# Mutating a nanobody against an Fe2OG dioxygenase domain

The target was an Fe2OG dioxygenase domain-containing protein from Pseudomonadota.

Target sequence: MIREGIRGDLTQWLEPGESEACDEYLGVMDSLRQALNASLFLGLEDFECHFALYPPGAYYQKHVDRFRDDDARTVSAVLYLNDAWLPEHGGALRLHLPQRQVDIQPTGGSLVVFMSAGTEHEVLPASRDRLSLTGWFRRRNESLLQLS

Starting nanobody, numbered sequentially along the chain: QVQLVESGGGSVQAGGSLRLSCAASGSTSSIYVMGWFRQAPGKEREGVAALHTDDGSTYYADSVKGRFTVSLDNAKNTVYLQMNSLKPEDTALYYCAAFEPSELLFALGNEYTYWGQGTQVTVSA

Predicted starting complex, target first:
């Protein structure tokens, strides 16, 4: 069952030219896009991201970022922006890997990168505001480009 | 838990053909990308071709498009690289690699989970 409470964050999409720091991040992500294409031949064409703010108690239930063949999202990237994060604050990104579960604290400066279709994950509730830049490398989706 | 064994390398004159094979064994069901790489003396290792196992799509570096073909035999868990119209600049140590998306992606150039031992291809003028 899908509920409006599946994701409890507030979002704001990032546009080029908003700040020097944002432009620097987008430049680093473009370099990562090129490297992933050269090694995995993923055909990544762009990167889109938004700020995500989870207020205290907000969460995102277990999901994958790419559900359907018509979704162009291929690689997920999350940069955390929180100062002085402690384990008692909660708010881990919980990754459900085939043989283990990994909790990643949303410590500022940490970058987490994973395949959008294959990595089940959730955002656990935190006791304080939890801020990130959440984004996706996208490839051309031939199904979406097909004209009838 | 996956082993990759390459074969088919050798020496050939320019214009000739070779077919490389990469037999995969072990727990192969989670493999998403099977890739071929090459490294010439004094050069960085580069991607040559790849096959995505989810939809069978194939991809090629610009330098080999139209000359090389990657294919998969699911019954044998074997990936092939058919190399036609070979040139001296194709001379390199060729590696098979497999990507399993069960881990976080790490540093550039180290995304592939499993690697073969490499097989030498030498193309004489």
């Amino acid at each position: 069952m899908i509920r409006e409470g599946i994701r409890g964050d507030l979002t704001q999409w990032l546009e080029p030219g908003e700040s020097e720091a944002c432009d620097e991040y987008l430049g680093v992500m473009d370099s990562l896009r090129q490297a992933l294409n050269a090694s995995l031949f993923l055909g990544l064409e762009d990167f889109e991201c938004h700020f995500a703010l989870y207020p205290p108690g907000a969460y995102y239930q277990k999901h994958v970022d790419r559900f359907r063949d018509d979704d162009a999202r291929t690689v997920s990237a999350v940069l955390y922006l929180n100062d002085a994060w402690l384990p008692e604050h909660g708010g881990a990104l919980r990754l459900h890997l085939p043989q283990r579960q990994v909790d990643i604290q949303p410590t500022g400066g940490s970058l987490v990168v994973f395949m959008s279709a294959g990595t089940e994950h959730e955002v656990l509730p935190a006791s304080r505001d939890r801020l990130s830049l959440t984004g996706w490398f996208r490839r051309r989706n031939e199904s979406l480009l097909q004209l009838s | 838990q996956v082993q990759l064994v390459e074969s088919g390398g050798g020496s050939v004159q320019a214009g000739g053909s070779l077919r490389l094979s990469c037999a995969a064994s072990g727990s192969t069901s989670s493999i998403y990308v099977m890739g071929w790489f090459r490294q010439a003396p004094g050069k960085e290792r580069e991607g040559v071709a790849a096959l995505h196992t989810d939809d069978g799509s194939t991809y090629y570096a610009d330098s080999v498009k139209g000359r090389f073909t990657v294919s998969l035999d699911n019954a044998k868990n074997t990936v092939y690289l058919q190399m036609n119209s070979l040139k001296p600049e194709d001379t390199a140590l060729y590696y098979c690699a497999a990507f399993e998306p069960s881990e976080l992606l790490f540093a550039l150039g180290n995304e592939y989970t499993y690697w073969g031992q490499g097989t030498q291809v030498t193309v004489s003028a």

Every structure and binding effect described here was predicted by computation, not measured.

## 1. S102P+Y112R

Our first candidate, S102P+Y112R in CDR3, underperformed in silico and was dropped. S102 had only grazed target L97 and P98, whereas Y112 had rested against target L40 and hydrogen-bonded to the S39 backbone. The candidate could not be placed reliably, so neither mutation could be singled out.

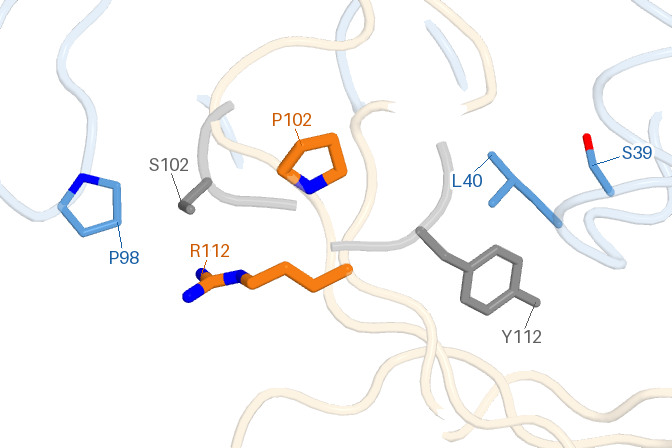
S102P+Y112R near target S39, L40 and P98, with old side chains gray, new ones orange and target residues blue. Dashes in these pictures mark polar contacts in a single prediction; the discussion ignores those that don't recur across predictions.

## 2. N110L+E111T

N110L+E111T, also in CDR3, was predicted to be beneficial and became the parent sequence. N110 had lacked a steady partner, but leucine reached L36 on a target helix. T111 gave up the hydrogen bond to target S39 and only brushed L40, while binder E103 lost its salt bridge to target R100. Perhaps the new hydrophobic contact outweighed those losses.

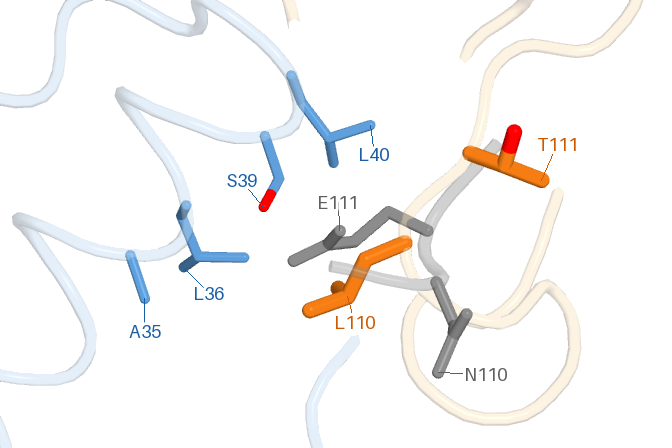
N110L+E111T beside target L36, S39 and L40.

## 3. L104F+L105E

We set aside the CDR3 pair L104F+L105E, which was predicted to be deleterious. L104 had contacted target L95 and F114. L105 had lain against target V75, V113 and M115, pairing backbones with V113. No dependable binding geometry emerged, though a charge among those hydrophobic strand residues would plausibly be costly.

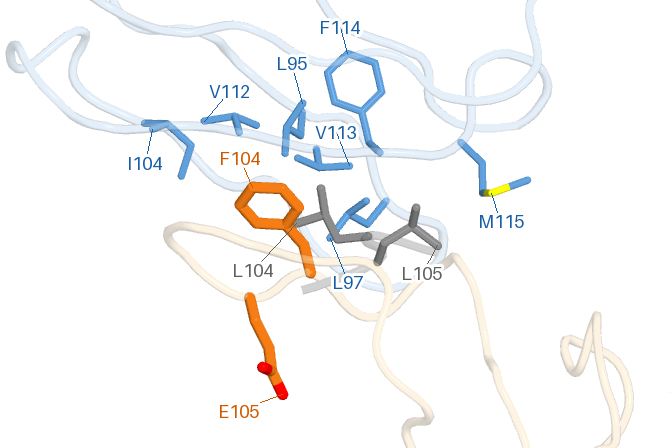
L104F+L105E with target L95, V113, F114 and M115.

## 4. F99L

F99L, a single CDR3 mutation, outperformed the parent sequence by a wide margin in silico and replaced it. Phenylalanine had touched target L42 and M115; leucine kept only M115, and the nanobody shifted. Binder Y32 gained target A117 and G118, and binder V33 gained L42, while binder H52 lost L42 and its hydrogen bond to F41. The smaller side chain may have allowed a better overall seating.

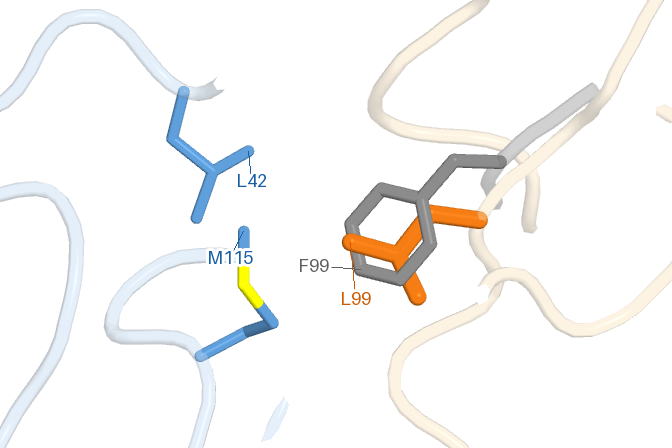
F99L next to target L42 and M115.

## 5. E100L+P101A

Next door in CDR3, E100L+P101A was predicted to be beneficial and was carried forward. E100 had had no stable contact, and leucine only skimmed target P98 and M115. P101 had leaned on target G118; alanine met A117 and formed a backbone hydrogen bond with G118, perhaps helped by having the amide hydrogen that proline lacks. Binder Y32 traded G118 for target T74, M115 and a hydrogen bond to R139.

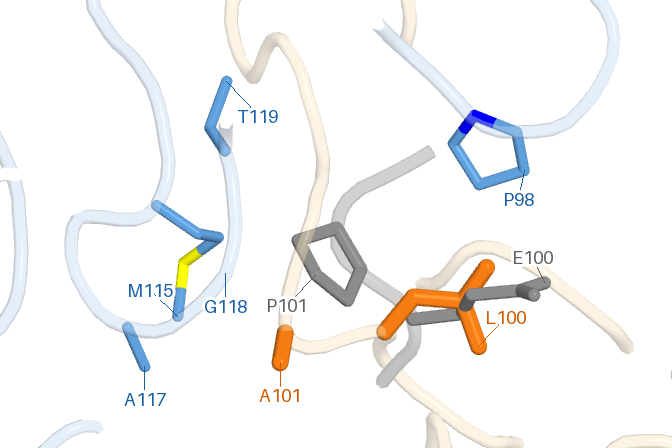
E100L+P101A with target P98, M115, A117 and G118.

## 6. E103S+L108P

The CDR3 mutations E103S+L108P were predicted to be neutral, so the parent sequence stayed. Serine preserved glutamate's backbone-mediated hydrogen bonds with target M115 and T119, and added packing against M115. Position 108 had no steady partner either way. Neither original side chain appeared essential.

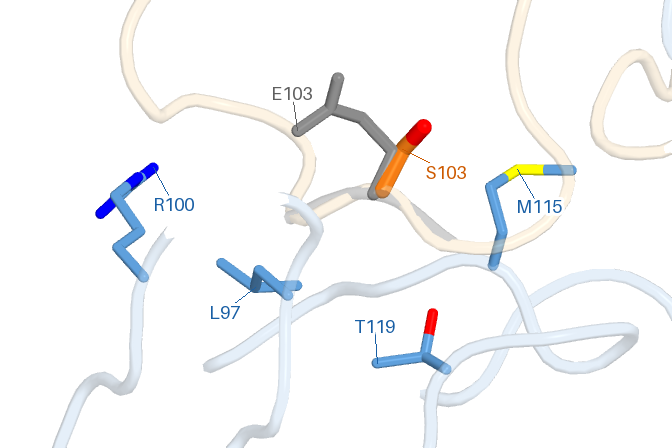
E103S near target M115 and T119.

## 7. A101P+S102V

A101P+S102V in CDR3 underperformed badly in silico and was discarded. Restoring proline removed the contact with target A117 and the hydrogen bond to G118, although it still touched G118. Valine kept serine's contact with target P98 but not G118, and binder Y32 lost target T74 and R139. This fitted a preference for alanine at 101, without isolating it.

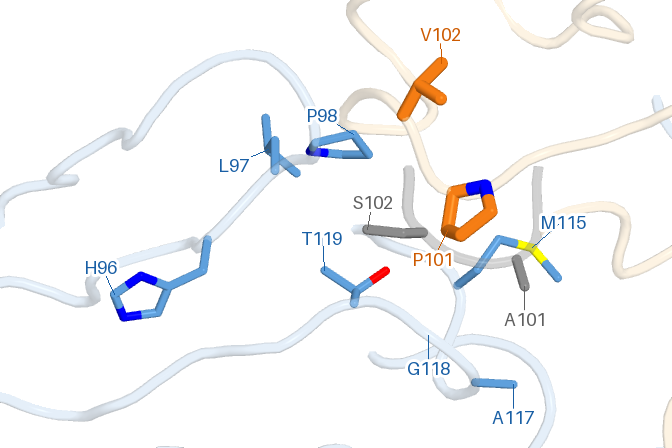
A101P+S102V beside target P98, A117 and G118.

## 8. L100K

On its own, L100K in CDR3 was predicted to be strongly deleterious, and we kept leucine. Leucine had lightly touched target P98 and M115; lysine grazed only M115, and binder A101 lost target A117. Such small changes hardly explained the size of the effect, though charge may be unwelcome here.

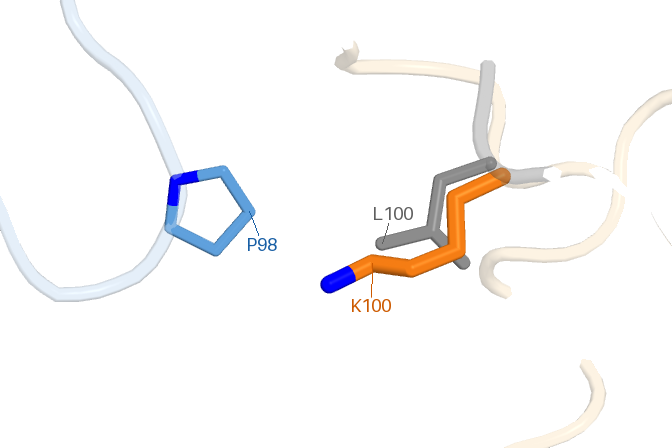
L100K near target P98.

## 9. D54P+Y59F

In CDR2, D54P+Y59F performed on a par with the parent sequence in silico and was not adopted. Proline abolished aspartate's salt bridges to target R66 and R139, while phenylalanine retained tyrosine's contacts with target F41 and G43. The hydrogen bond to R139 passed from binder Y32 to S57. Both the salt bridges and the hydroxyl at 59 seemed dispensable.

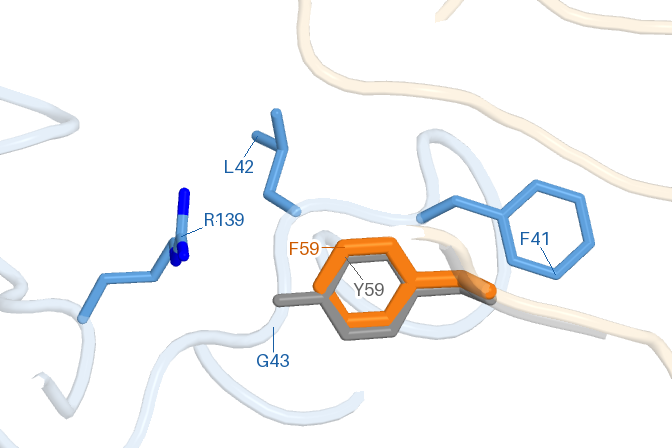
Y59F with target F41, L42 and G43.

## 10. Y59I+L99I

Y59I+L99I, spanning CDR2 and CDR3, was predicted to be deleterious and was not kept. I59 added target L42 to F41 and G43, and I99 added target L40 to M115. However, binder H52 lost its hydrogen bond to the target's F41 backbone, and binder S102 lost G118. Either branched side chain might have disturbed the surrounding fit.

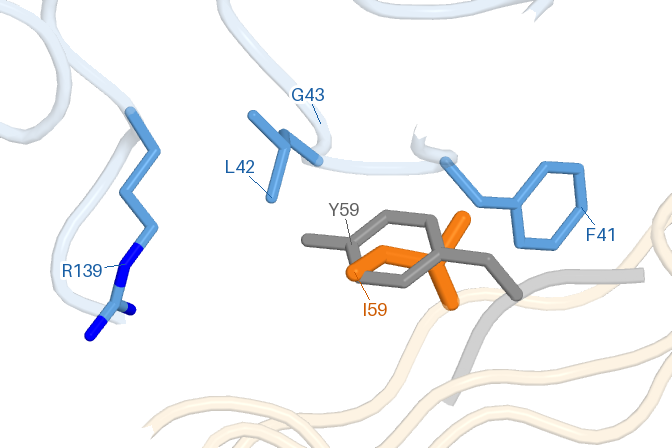
Y59I against target F41, L42 and G43.

## 11. F106D

For F106D in CDR3 the prediction was neutral, leaving the parent sequence in place. Phenylalanine had covered target L32, L111 and V113, whereas aspartate touched only V113. Binder L110 picked up target A35 and L36, which may have compensated.

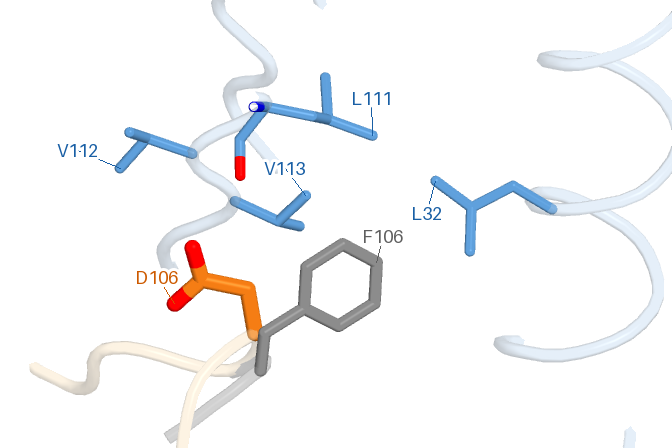
F106D near target L32, L111 and V113.

## 12. L105I+F106I

L105I+F106I, again in CDR3, neither outperformed nor underperformed in silico, and we moved on without it. I105 retained target V75, V113, M115 and the backbone bond to V113, exchanging L40 for L36 and F114. I106 lost all of phenylalanine's steady contacts. Apparently another aliphatic residue could serve at 105, and the ring at 106 was optional.

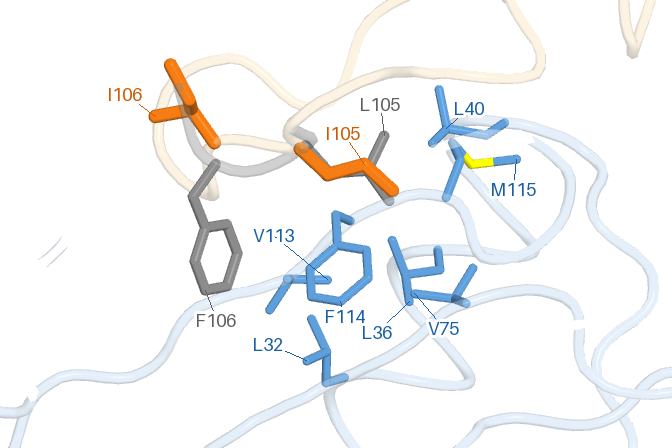
L105I+F106I with target L32, L36, V75, V113 and M115.

## 13. S102I

The CDR3 candidate S102I underperformed in silico, so serine remained. Isoleucine added target L97 and T119 to serine's P98 and G118, but binder A101 lost target A117. The extra bulk may have nudged its neighbor out of position.

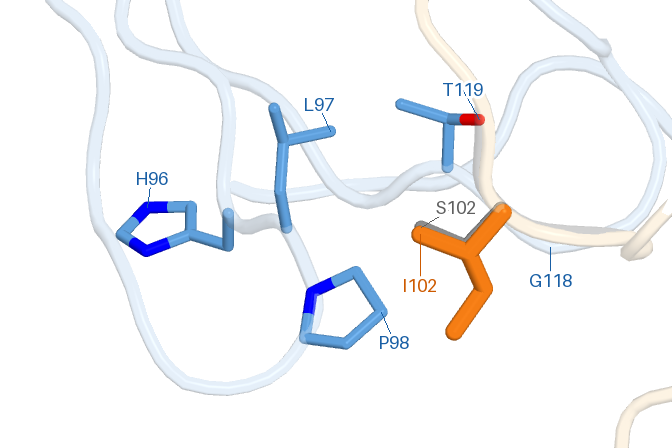
S102I among target L97, P98, G118 and T119.

## 14. L100V+Y112S

A large deleterious effect was predicted for L100V+Y112S in CDR3, and it was rejected. L100 had been in light contact with target P98 and M115, while Y112 had both covered target L40 and hydrogen-bonded to its backbone. The modelled complex was too uncertain to interpret. Losing the tyrosine was a plausible cause, but position 100 had also proved sensitive.

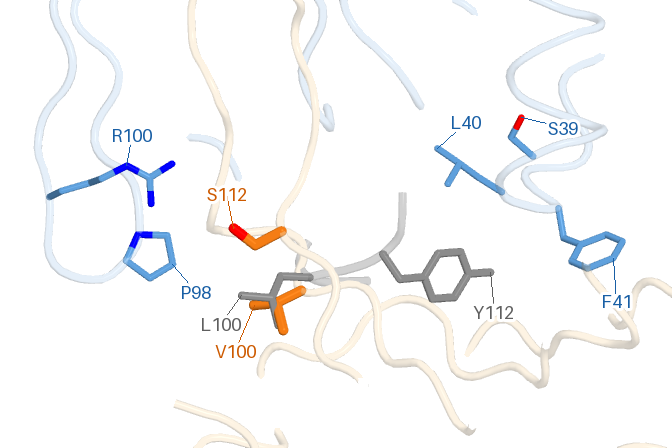
L100V+Y112S laid onto the parent sequence's pose, near target S39, L40 and P98.

## 15. L99I+A101L

With L99I+A101L in CDR3, the candidate underperformed severely in silico and was abandoned. I99 again added target L40 to M115. L101 kept the backbone bond to target G118 but lost A117, and binder L105 and F106 lost target L40 and L32, respectively. That hydrogen bond alone was evidently insufficient, and either mutation could have spoiled the fit.

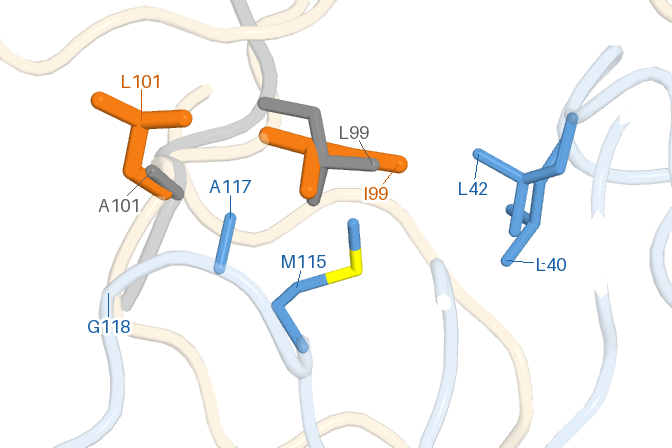
L99I+A101L with target L40, M115, A117 and G118.

## 16. Y32T+V33M

In CDR1, Y32T+V33M was predicted to be deleterious, and the parent sequence stood. Tyrosine had reached target T74, M115 and A117 and hydrogen-bonded to R139; threonine retained only M115. Methionine settled against target L42, which valine had merely brushed, but binder A101 lost both A117 and its bond to G118. The tyrosine may have helped hold CDR3 in place.

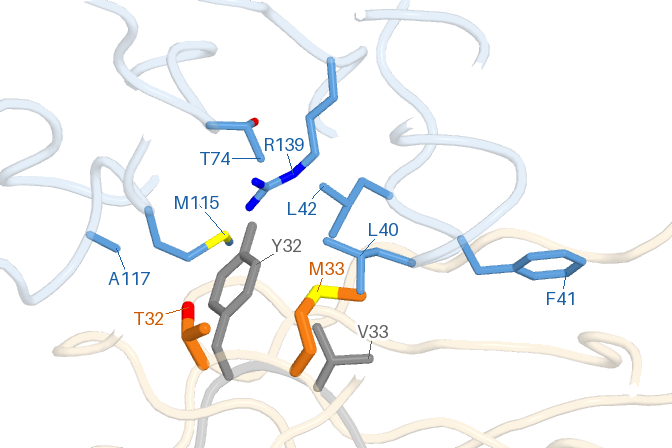
Y32T+V33M near target L42, T74, M115, A117 and R139.

## What the predictions favored

The best design came from candidate 5 and carried F99L+E100L+P101A+N110L+E111T. It far outperformed the starting nanobody in silico, with a confidently modelled interface.

Final sequence: QVQLVESGGGSVQAGGSLRLSCAASGSTSSIYVMGWFRQAPGKEREGVAALHTDDGSTYYADSVKGRFTVSLDNAKNTVYLQMNSLKPEDTALYYCAALLASELLFALGLTYTYWGQGTQVTVSA

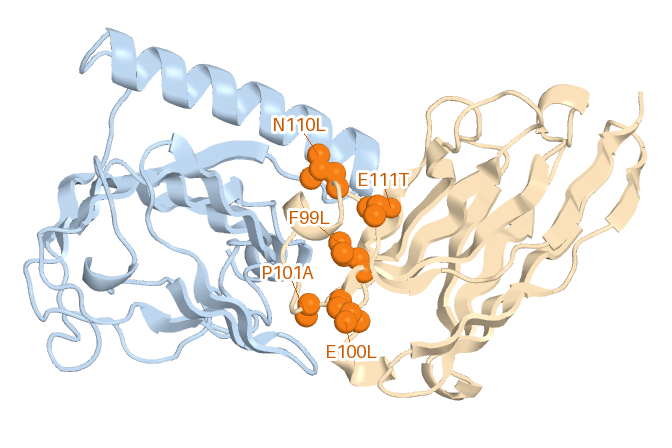
The final complex, with the target pale blue, the nanobody pale orange and side chains that differ from the start as orange spheres.

The predictions favored a CDR3 that combined hydrophobic packing with backbone hydrogen bonds to target V113, M115 and G118. On the binder, that meant leucine rather than phenylalanine at 99, leucine at 100, small residues at 101 and 102, and leucines at 104 and 105, with isoleucine tolerated at 105. The best design also kept tyrosine at 32 against target M115 and A117, tyrosine at 112 against L40, and an aromatic ring at 59 against F41, although these were tested only in paired mutations.

Binder positions 54, 103, 106 and 108 looked permissive, and the tested salt bridges seemed to add little. The predictions argued against lysine at 100 and isoleucine at 102 and, less directly, against proline or bulk at 101, isoleucine at 99 and charge at 105. Every candidate seen to lose the packing between binder position 101 and target A117 underperformed in silico, even when it gained contacts elsewhere.